# A Nanobody Against the Helical Face of a DUF1330 Protein

## The starting design

The target is a DUF1330 domain-containing protein from Pseudomonadota; the sequence shown may be only one domain of it. The binder is a nanobody, a single antibody domain that reaches its target mainly through three loops, CDR1, CDR2 and CDR3. Both chains are numbered sequentially from the first residue shown.

Target sequence: MTAFYIGQHEIDDEAAFADYLKQTRPFIEKHGGRYLTKAGTHEMLEGPRPSRVVVVEFPSKRAIKDWYNDPGYRPLIAKRHAAARSVMIAVEGQ

Starting binder sequence: EVQLVESGGGLVQAGGSLRLFCAASGFISSDSIGAWLRQAPGKRREWVALIFPDGDPYYADSVKDRFTISRDNAKNTVSLQMNSLKPEDTAIYFCARKSFSRPTLWGQGTQVTVSS

Here is the predicted structure of the unmutated complex.
């Protein structure tokens, strides 16, 4: 059962966050993630606008958890906290 | 429902030390991440430190080498040792516990005031 990671980020440091995304990509791909959306193309139907939206398809919710818990990803978790305020969501696909 | 309660805040002179504690009222998964954040008057809440389940810590640049985060999994506590305190460290300090299966838990906050 496929699952989706959805990241919503309020970016405080653009250069640091861009570097976070660059370094994070191989970890997402290592765990079977496939990016679904083009950066900067989100439009709000209602509500406050986040700086960045990321949507990634994974083979399962377990794969999302395995990515998040990968020890190699830990420094990037810290970098993300320093660069942005984030809401990170995992949801099952149909 | 599990609650987080911070303690150890107070008034201290610049150059002094404080130790903050964060206790949970019930079960928290052993794979949770512990965190401290702070909010100064008129500013956005900012991240201070993280500690992973195995005790691996990470710090914001502004507190690195002065603050030490630690955890005791048997007691369900996370602590923040704050040394060489500066007036800029004055804030409400919040603890948080993050896990995949539950919403982030937040404490109520504890005031730290550093006088010159």
């Amino acid at each position: 059962m496929t699952a989706f990671y959805i990241g919503q980020h309020e970016i405080d440091d653009e250069a640091a966050f861009a570097d976070y995304l660059k370094q994070t990509r191989p970890f997402i791909e290592k765990h079977g993630g496939r990016y679904l959306t083009k950066a900067g193309t989100h439009e709000m139907l209602e509500g406050p606008r986040p700086s960045r939206v990321v949507v990634v398809e994974f083979p399962s919710k377990r794969a999302i958890k395995d990515w998040y818990n990968d020890p190699g990803y830990r420094p990037l978790i810290a970098k993300r906290h320093a660069a942005a305020r984030s809401v990170m969501i995992a949801v099952e696909g149909q | 429902e599990v609650q987080l309660v911070e303690s150890g805040g107070g008034l201290v002179q610049a150059g002094g030390s404080l130790r903050l504690f964060c206790a949970a009222s019930g079960f928290i998964s052993s794979d949770s991440i512990g965190a401290w954040l702070r909010q100064a008057p008129g500013k956005r809440r900012e991240w201070v430190a993280l500690i992973f389940p195995d005790g691996d810590p990470y710090y914001a640049d502004s507190v690195k080498d002065r603050f030490t985060i630690s955890r005791d999994n048997a007691k369900n506590t996370v602590s923040l040792q704050m040394n060489s305190l500066k007036p800029e460290d004055t804030a409400i300090y919040f603890c948080a516990r993050k896990s995949f299966s539950r919403p982030t838990l937040w404490g109520q906050g504890t005031q730290v005031t550093v006088s010159s």

Nothing here was measured in a laboratory: the structures and the effects on binding are all computational predictions.

In the starting model, the nanobody sits mainly on target helices. In CDR1, the binder's D31 forms a salt bridge with the target's K65, and I33 rests on Y68. CDR2 gathers around the target's R74. Binder residues D54 and D56 both pair with that arginine, F52 lies over R74 and I77, and Y58 covers R74, P75 and A78. L50 touches H81. In CDR3, K98 hydrogen-bonds to H81 and F100 nestles against I64 and K65. Two framework residues also take part. W47 covers A78, H81 and A82, while R44 pairs with D12 and lies along R85, whose charge has the same sign.

Each round below changed one or more binder residues in the current lead, which at first was this starting design.

## CDR2 beside R74, P75 and A78

Round 1 made a single change, Y to G at position 58. Y58 lay across the target's R74, P75 and A78. With G58 in place, the binder appears to underperform the current lead by a wide margin, according to the prediction. The model no longer settled on a trustworthy placement for the nanobody, so no new contacts can be read. Glycine has no side chain, and the likely reason is the loss of the aromatic surface that covered this patch. The starting design remained the lead.

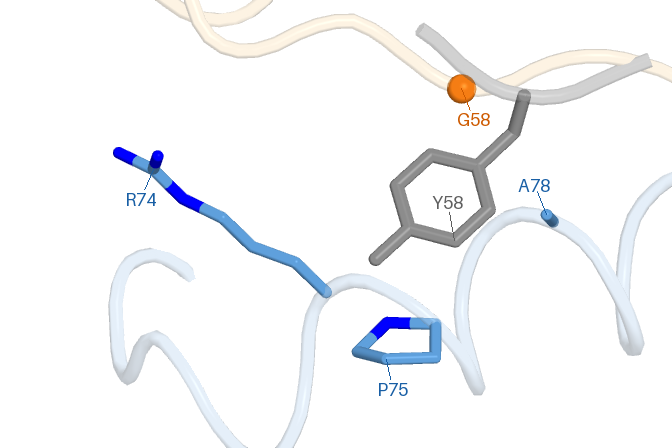
Y58G in close-up, with the old side chain gray, the new one orange and target residues R74, P75 and A78 blue. Throughout, dashed lines are the polar contacts of just the one model drawn; a bond that most other predictions lack is treated as absent in the text.

## CDR1 opposite Y68

Round 2 made two changes in CDR1: S to T at position 32 and I to R at position 33. S32 had no lasting contact with the target, while I33 rested on Y68. The double variant was scored against the current lead, and its predicted binding was judged better. R33 still lay against Y68 and now also hydrogen-bonded to that residue's backbone. T32 remained without a contact. Elsewhere, F100 gained K61, while L50 and K98 both lost their contacts with H81. Arginine can hydrogen-bond where isoleucine cannot, which may account for the gain, though the two changes were not separated. Both were carried forward.

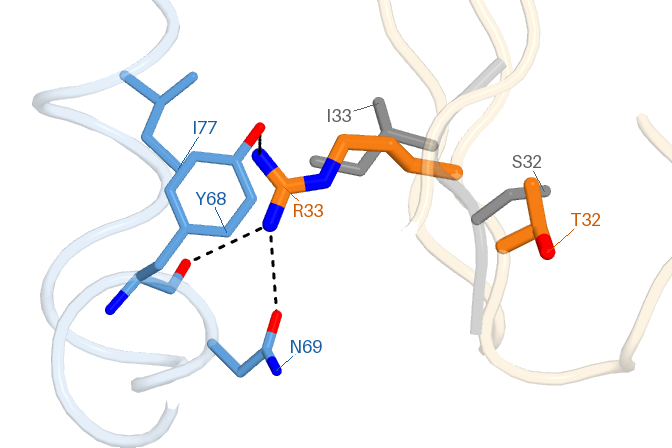
I33R and S32T in close-up, with target residues Y68, N69 and I77.

## CDR2 at R74 and I77

Round 3 changed F to W at position 52 and D to E at position 54. F52 covered the target's R74 and I77, and D54 held a salt bridge with R74. Within the binder, this pair of changes is predicted to decrease affinity for the target greatly. No reliable arrangement of the interface emerged. Both replacements keep the general character of the original but are larger, so a crowded fit around R74 is a possible cause. Neither change can be blamed alone, and the lead stood.

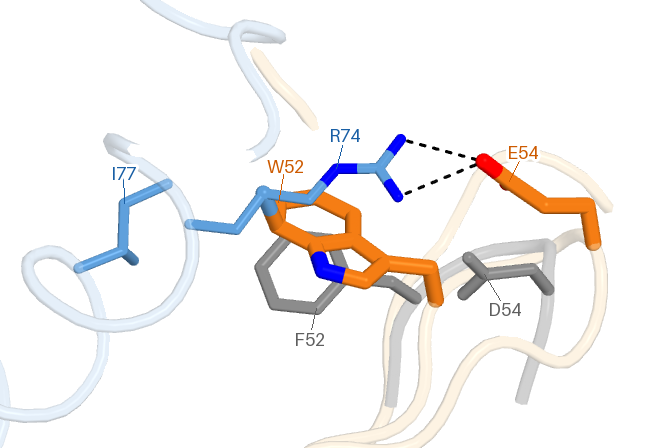
F52W and D54E in close-up, with target residues R74 and I77.

## All three loops

Round 4 made four changes: S to G at position 29, Y to A at position 58, K to Y at position 98 and R to S at position 102. Of the old residues, Y58 had the broad contact with R74, P75 and A78, and K98 only grazed Y68. S29 and R102 had no steady contact. Predicted binding of the target after these changes deteriorated severely. The model gave no dependable pose. Alanine, like glycine, lacks the aromatic ring of Y58, which may have contributed, but the four changes cannot be untangled. None was kept.

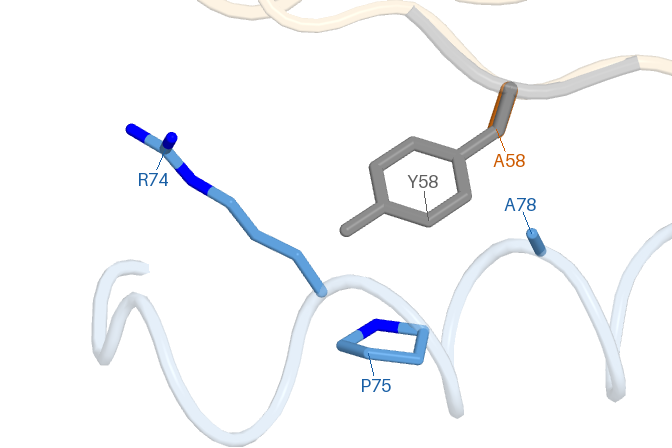
Y58A laid onto the earlier design's pose, with target residues R74, P75 and A78.

Round 5 changed T to S at position 32, R to I at position 33, K to R at position 98 and R to G at position 102. The first two restored the starting residues of CDR1. R33 had been hydrogen-bonded to the backbone of Y68 and lay against its side chain, K98 touched Y68 lightly, and T32 and R102 had no steady contact. With the four changes in place, the binder appears to underperform the current lead by a large margin in the prediction. Here the interface could still be read. I33 met Y68 only lightly, F100 lost K61, and R98 reached H81 but came near the target's R80. The lost hydrogen bond and the closeness of two positive charges are plausible reasons, though their shares are unknown. The lead was unchanged.

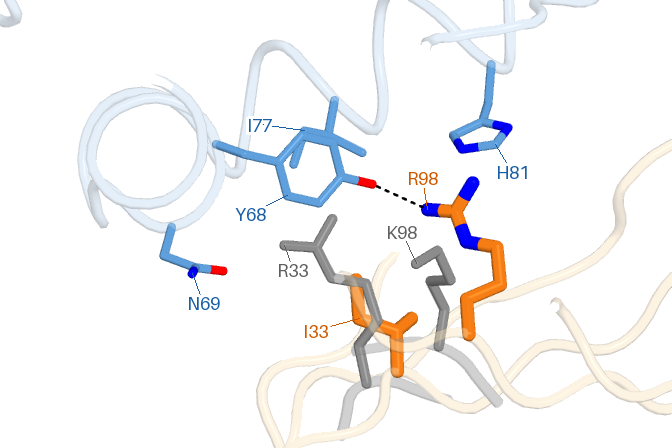
R33I and K98R in close-up, with target residues Y68, N69, I77 and H81.

Round 6 changed R to K at position 33 and F to P at position 52. R33 held the backbone of Y68, and F52 covered R74 and I77. The double variant was scored against the current lead, and its predicted binding was judged far worse. The nanobody's position on the target became uncertain. Proline lacks phenylalanine's aromatic ring, so lost cover over R74 and I77 is one likely factor, with the effect of K33 left open. Neither change was adopted.

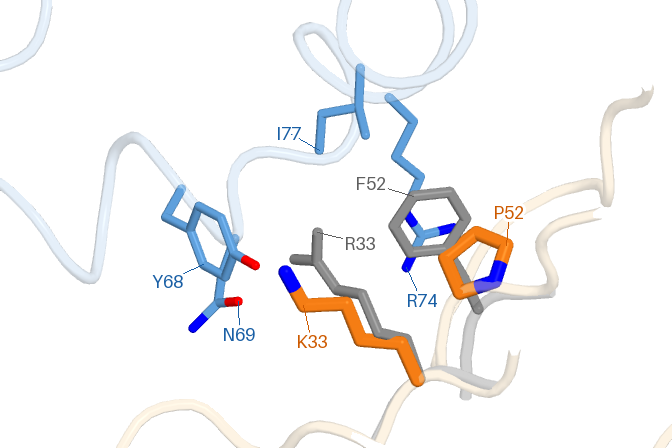
R33K and F52P laid onto the earlier design's pose, with target residues Y68, N69, R74 and I77.

Round 7 made four changes: R to L at position 33, D to Y at position 56, Y to A at position 58 and F to Y at position 100. R33 held Y68, D56 paired with R74, and Y58 covered R74, P75 and A78. F100 was buried among K61, I64, K65, Y68 and A90. Within the binder, this set of changes is predicted to decrease affinity for the target greatly. The new contacts could not be assigned with confidence. The set removed a negative charge facing R74, a probable cost, but it also altered three other contact residues. The lead held.

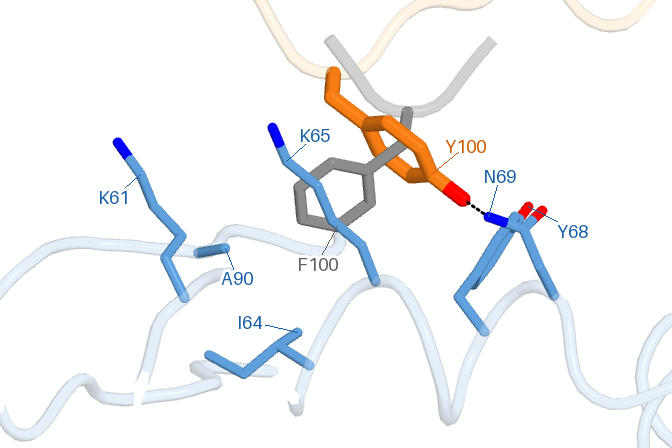
F100Y in close-up, with target residues K61, I64, K65, Y68, N69 and A90.

Round 8 changed D to Q at position 54 and Y to F at position 58. D54 formed a salt bridge with R74, and Y58 lay over R74, P75 and A78. Predicted binding of the target after the two changes deteriorated badly, and the modelled complex lost its defined pose. Glutamine is uncharged and cannot replace the salt bridge. Phenylalanine keeps the ring but loses the hydroxyl, and the round does not show which loss mattered more. Both changes were dropped.

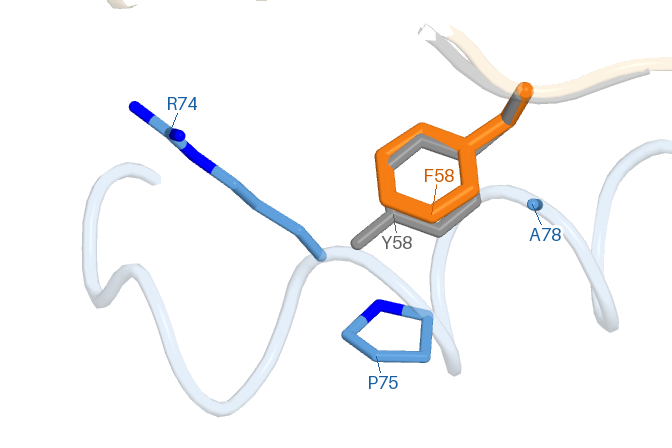
Y58F laid onto the earlier design's pose, with target residues R74, P75 and A78.

Round 9 changed R to P at position 33 and Y to H at position 58. The old residues were the arginine bound to Y68 and the tyrosine covering R74, P75 and A78. With both changes in place, the binder appears to underperform the current lead by a wide margin, again as a prediction. No firm interface could be drawn. Proline's side chain cannot hydrogen-bond as arginine's does, which may be part of the explanation. The lead stayed as it was.

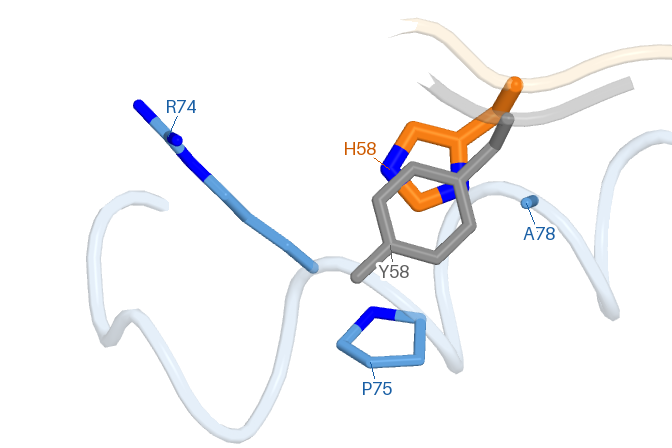
Y58H in close-up, with target residues R74, P75 and A78.

## D56 and K98

Round 10 changed D to E at position 56 and K to I at position 98. D56 paired with R74, and K98 made slight contact with Y68. The double variant was scored against the current lead, and its predicted binding was judged worse, though not drastically so. E56 kept the salt bridge with R74, and I98 brushed Y68 much as the lysine had. These contacts do not explain the decline. The changes were not carried forward.

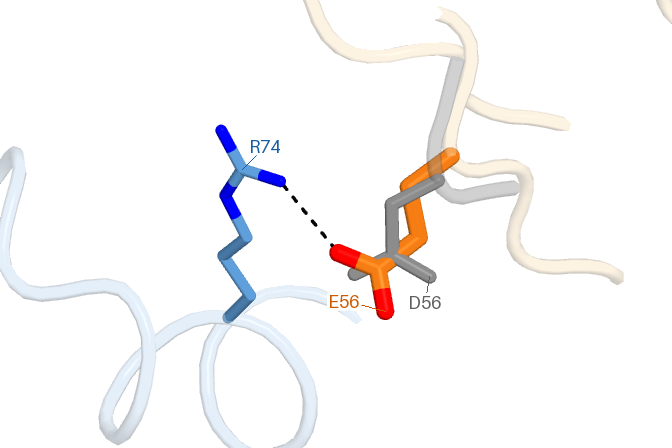
D56E in close-up, with target residue R74.

## The loops around Y68 and R74

Round 11 changed R to W at position 33, F to Y at position 52, Y to I at position 58 and F to Y at position 100. All four old residues were in contact: R33 with Y68, F52 with R74 and I77, Y58 with R74, P75 and A78, and F100 with K61, I64, K65, Y68 and A90. Within the binder, these changes together are predicted to decrease affinity for the target greatly. The model could not place the variant securely. With four contact residues altered at once, no single cause can be picked out. The lead was retained.

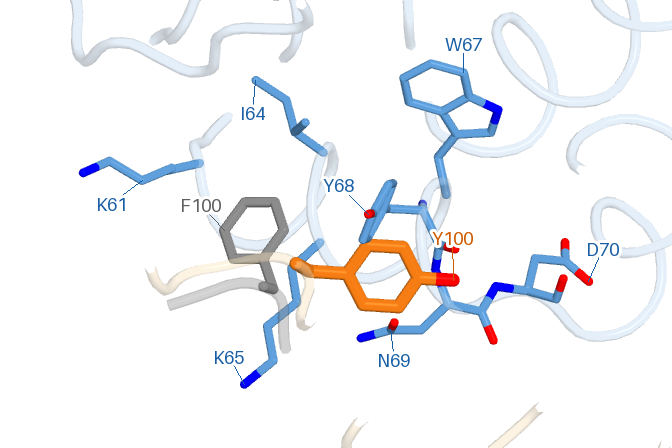
F100Y laid onto the earlier design's pose, with target residues K61, I64, K65, W67, Y68, N69 and D70.

Round 12 changed R to H at position 33, F to Y at position 52, Y to V at position 58 and S to T at position 101. The first three old residues had the same contacts as in the previous round, and S101 had none that lasted. Predicted binding of the target after these changes deteriorated sharply, with no trustworthy pose to inspect. Valine is smaller than tyrosine and has no ring, so thinner cover over R74, P75 and A78 may have played a part. None of the four was kept.

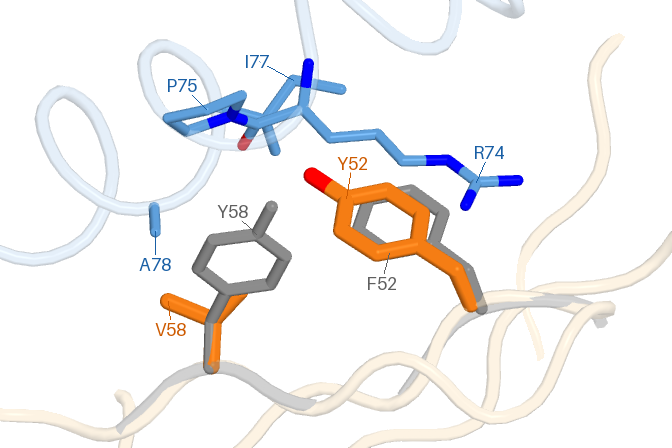
F52Y and Y58V laid onto the earlier design's pose, with target residues R74, P75, I77 and A78.

## The CDR3 stretch from 99 to 102

Round 13 changed S to G at position 99, F to Y at position 100, S to G at position 101 and R to I at position 102. Only F100 had been in steady contact, with K61, I64, K65, Y68 and A90. With the four changes in place, the binder appears to outbind the current lead, as far as the prediction goes. Y100 kept every one of those neighbors except K61, and G99 came within light reach of Y68. R33 lost its bond to the backbone of Y68 and moved against I77, near R80, while L50 gained A78. These mixed contacts do not clearly explain the gain, which belongs to the group. All four changes entered the lead.

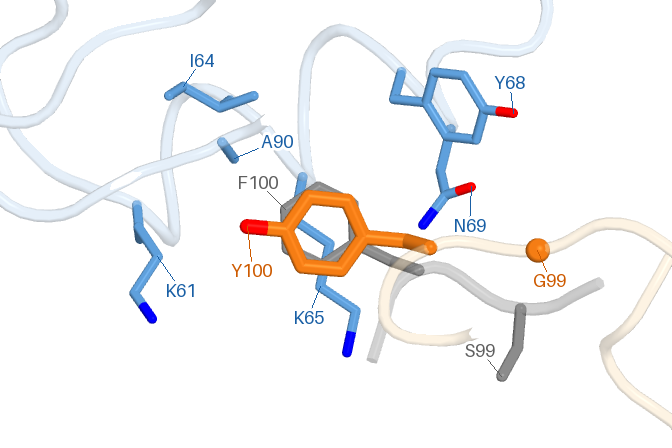
F100Y and S99G in close-up, with target residues K61, I64, K65, Y68, N69 and A90.

## CDR2 and CDR1 revisited

Round 14 made one change, Y to I at position 58. The tyrosine still covered R74, P75 and A78. The I58 variant was scored against the current lead, and its predicted binding was judged far worse. The pose was no longer well defined. Isoleucine is greasy but not aromatic, which suggests that hydrophobicity alone does not replace tyrosine here. Y58 stayed.

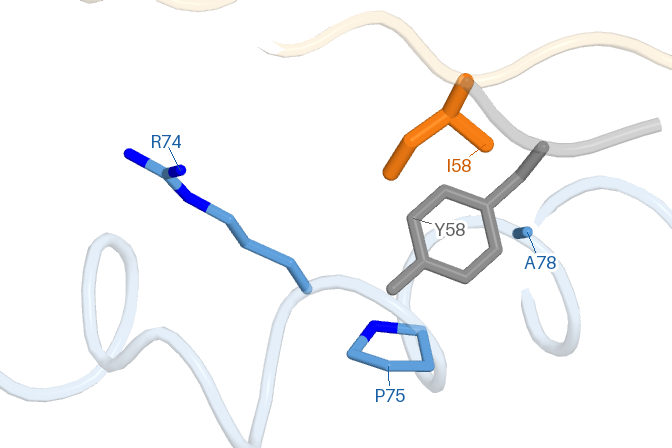
Y58I in close-up, with target residues R74, P75 and A78.

Round 15 changed R to K at position 33 and F to W at position 52. R33 hydrogen-bonded to Y68, rested on I77 and sat near the like-charged R80, while F52 covered R74 and I77. Within the binder, the two changes are predicted to decrease affinity for the target greatly. K33 kept a hydrogen bond to Y68 but not the contact with I77, and W52 still covered R74 and I77. L50 lost A78, and K98 lost H81. These losses fit the direction of the result but hardly its size. The lead was not replaced.

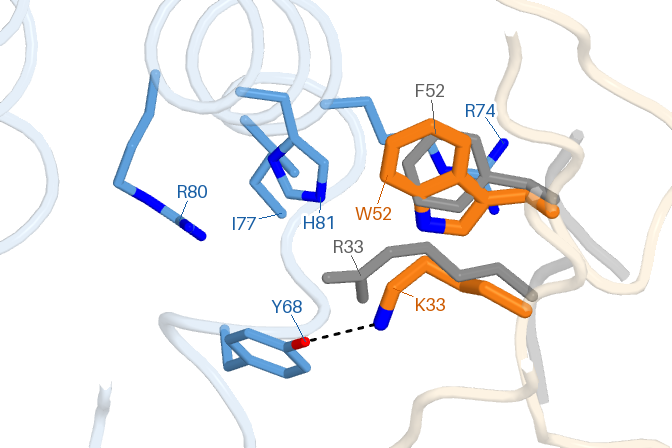
R33K and F52W in close-up, with target residues Y68, R74, I77, R80 and H81.

## CDR3 beside H81

Round 16 made one change, K to Y at position 98. K98 lay against H81. Predicted binding of the target after this change improved. Y98 formed a hydrogen bond with H81. R33 regained its bond to the backbone of Y68 and added one to N69, while giving up I77 and its closeness to R80; L50 lost A78. Tyrosine offers both a ring and a polar hydroxyl without lysine's positive charge, which probably suits H81 better. Y98 joined the lead.

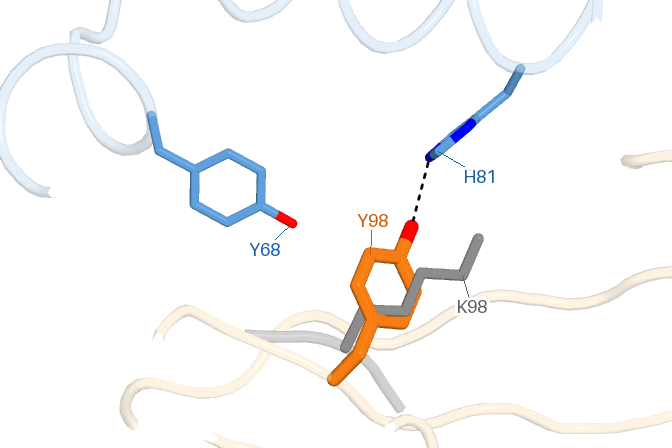
K98Y in close-up, with target residues Y68 and H81.

Round 17 again made a single change, Y to V at position 98. Y98 held the hydrogen bond to H81. With V98 in place, the binder appears to underperform the current lead, by a plain margin in the prediction. V98 only skimmed Y68, and R33 returned to I77 and the neighborhood of R80, losing its bonds to N69 and the backbone of Y68. Valine's side chain cannot hydrogen-bond, the likeliest reason for the decline. Y98 was retained.

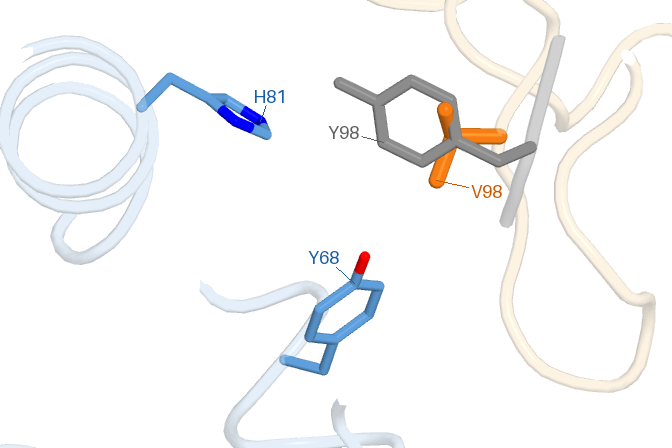
Y98V in close-up, with target residues Y68 and H81.

## The final design

The best design overall was the lead from round 16. It differs from the start by S32T, I33R, K98Y, S99G, F100Y, S101G and R102I, and its predicted binding is far better.

Final binder sequence: EVQLVESGGGLVQAGGSLRLFCAASGFISSDTRGAWLRQAPGKRREWVALIFPDGDPYYADSVKDRFTISRDNAKNTVSLQMNSLKPEDTAIYFCARYGYGIPTLWGQGTQVTVSS

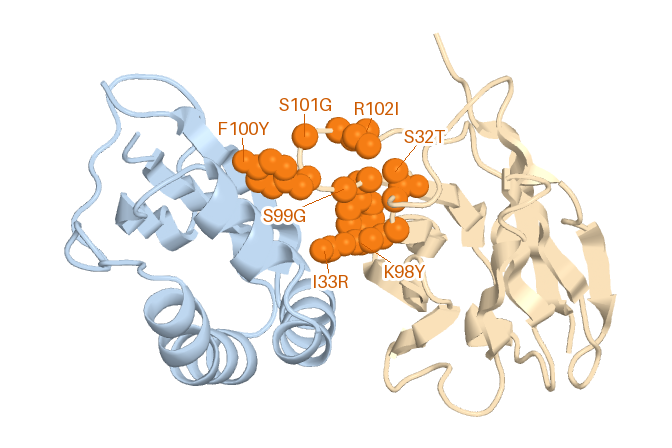
The whole final complex, with the target pale blue, the binder pale orange and the side chains that differ from the start shown as orange spheres.

## What this target wants from a binder

The predictions favor a binder that surrounds R74 with negative charge and aromatic surface. D54 and D56 supply the charge. Replacing either was unfavorable, but always alongside other changes, and E56 kept its salt bridge. Y58 is the clearest requirement: glycine and isoleucine each failed alone in the predictions, and alanine, phenylalanine, histidine and valine failed in company. F52 also appears best kept, since tryptophan, tyrosine and proline all accompanied large predicted losses, though never alone.

Around Y68, the predictions favor arginine at position 33, where it can hydrogen-bond to Y68 and N69. Lysine, leucine, isoleucine, proline, tryptophan and histidine all appeared in poorer variants, but none was isolated. Beside H81, tyrosine at position 98 has the firmest support, having been predicted better than both lysine and valine in single changes. Its earlier appearance in a poor variant came with the loss of Y58.

Y100 sits well among I64, K65, Y68 and A90 and hydrogen-bonds to the backbone of K61. Its benefit cannot be separated from that of G99, G101 and I102. W47, never changed, still covers A78, H81 and A82.

What the predictions advise against is stripping the ring from position 58, removing the negative charges that face R74, or placing a side chain at position 98 that cannot hydrogen-bond to H81. Extra positive charge near R80 also looks risky, though that rests on a variant with several changes.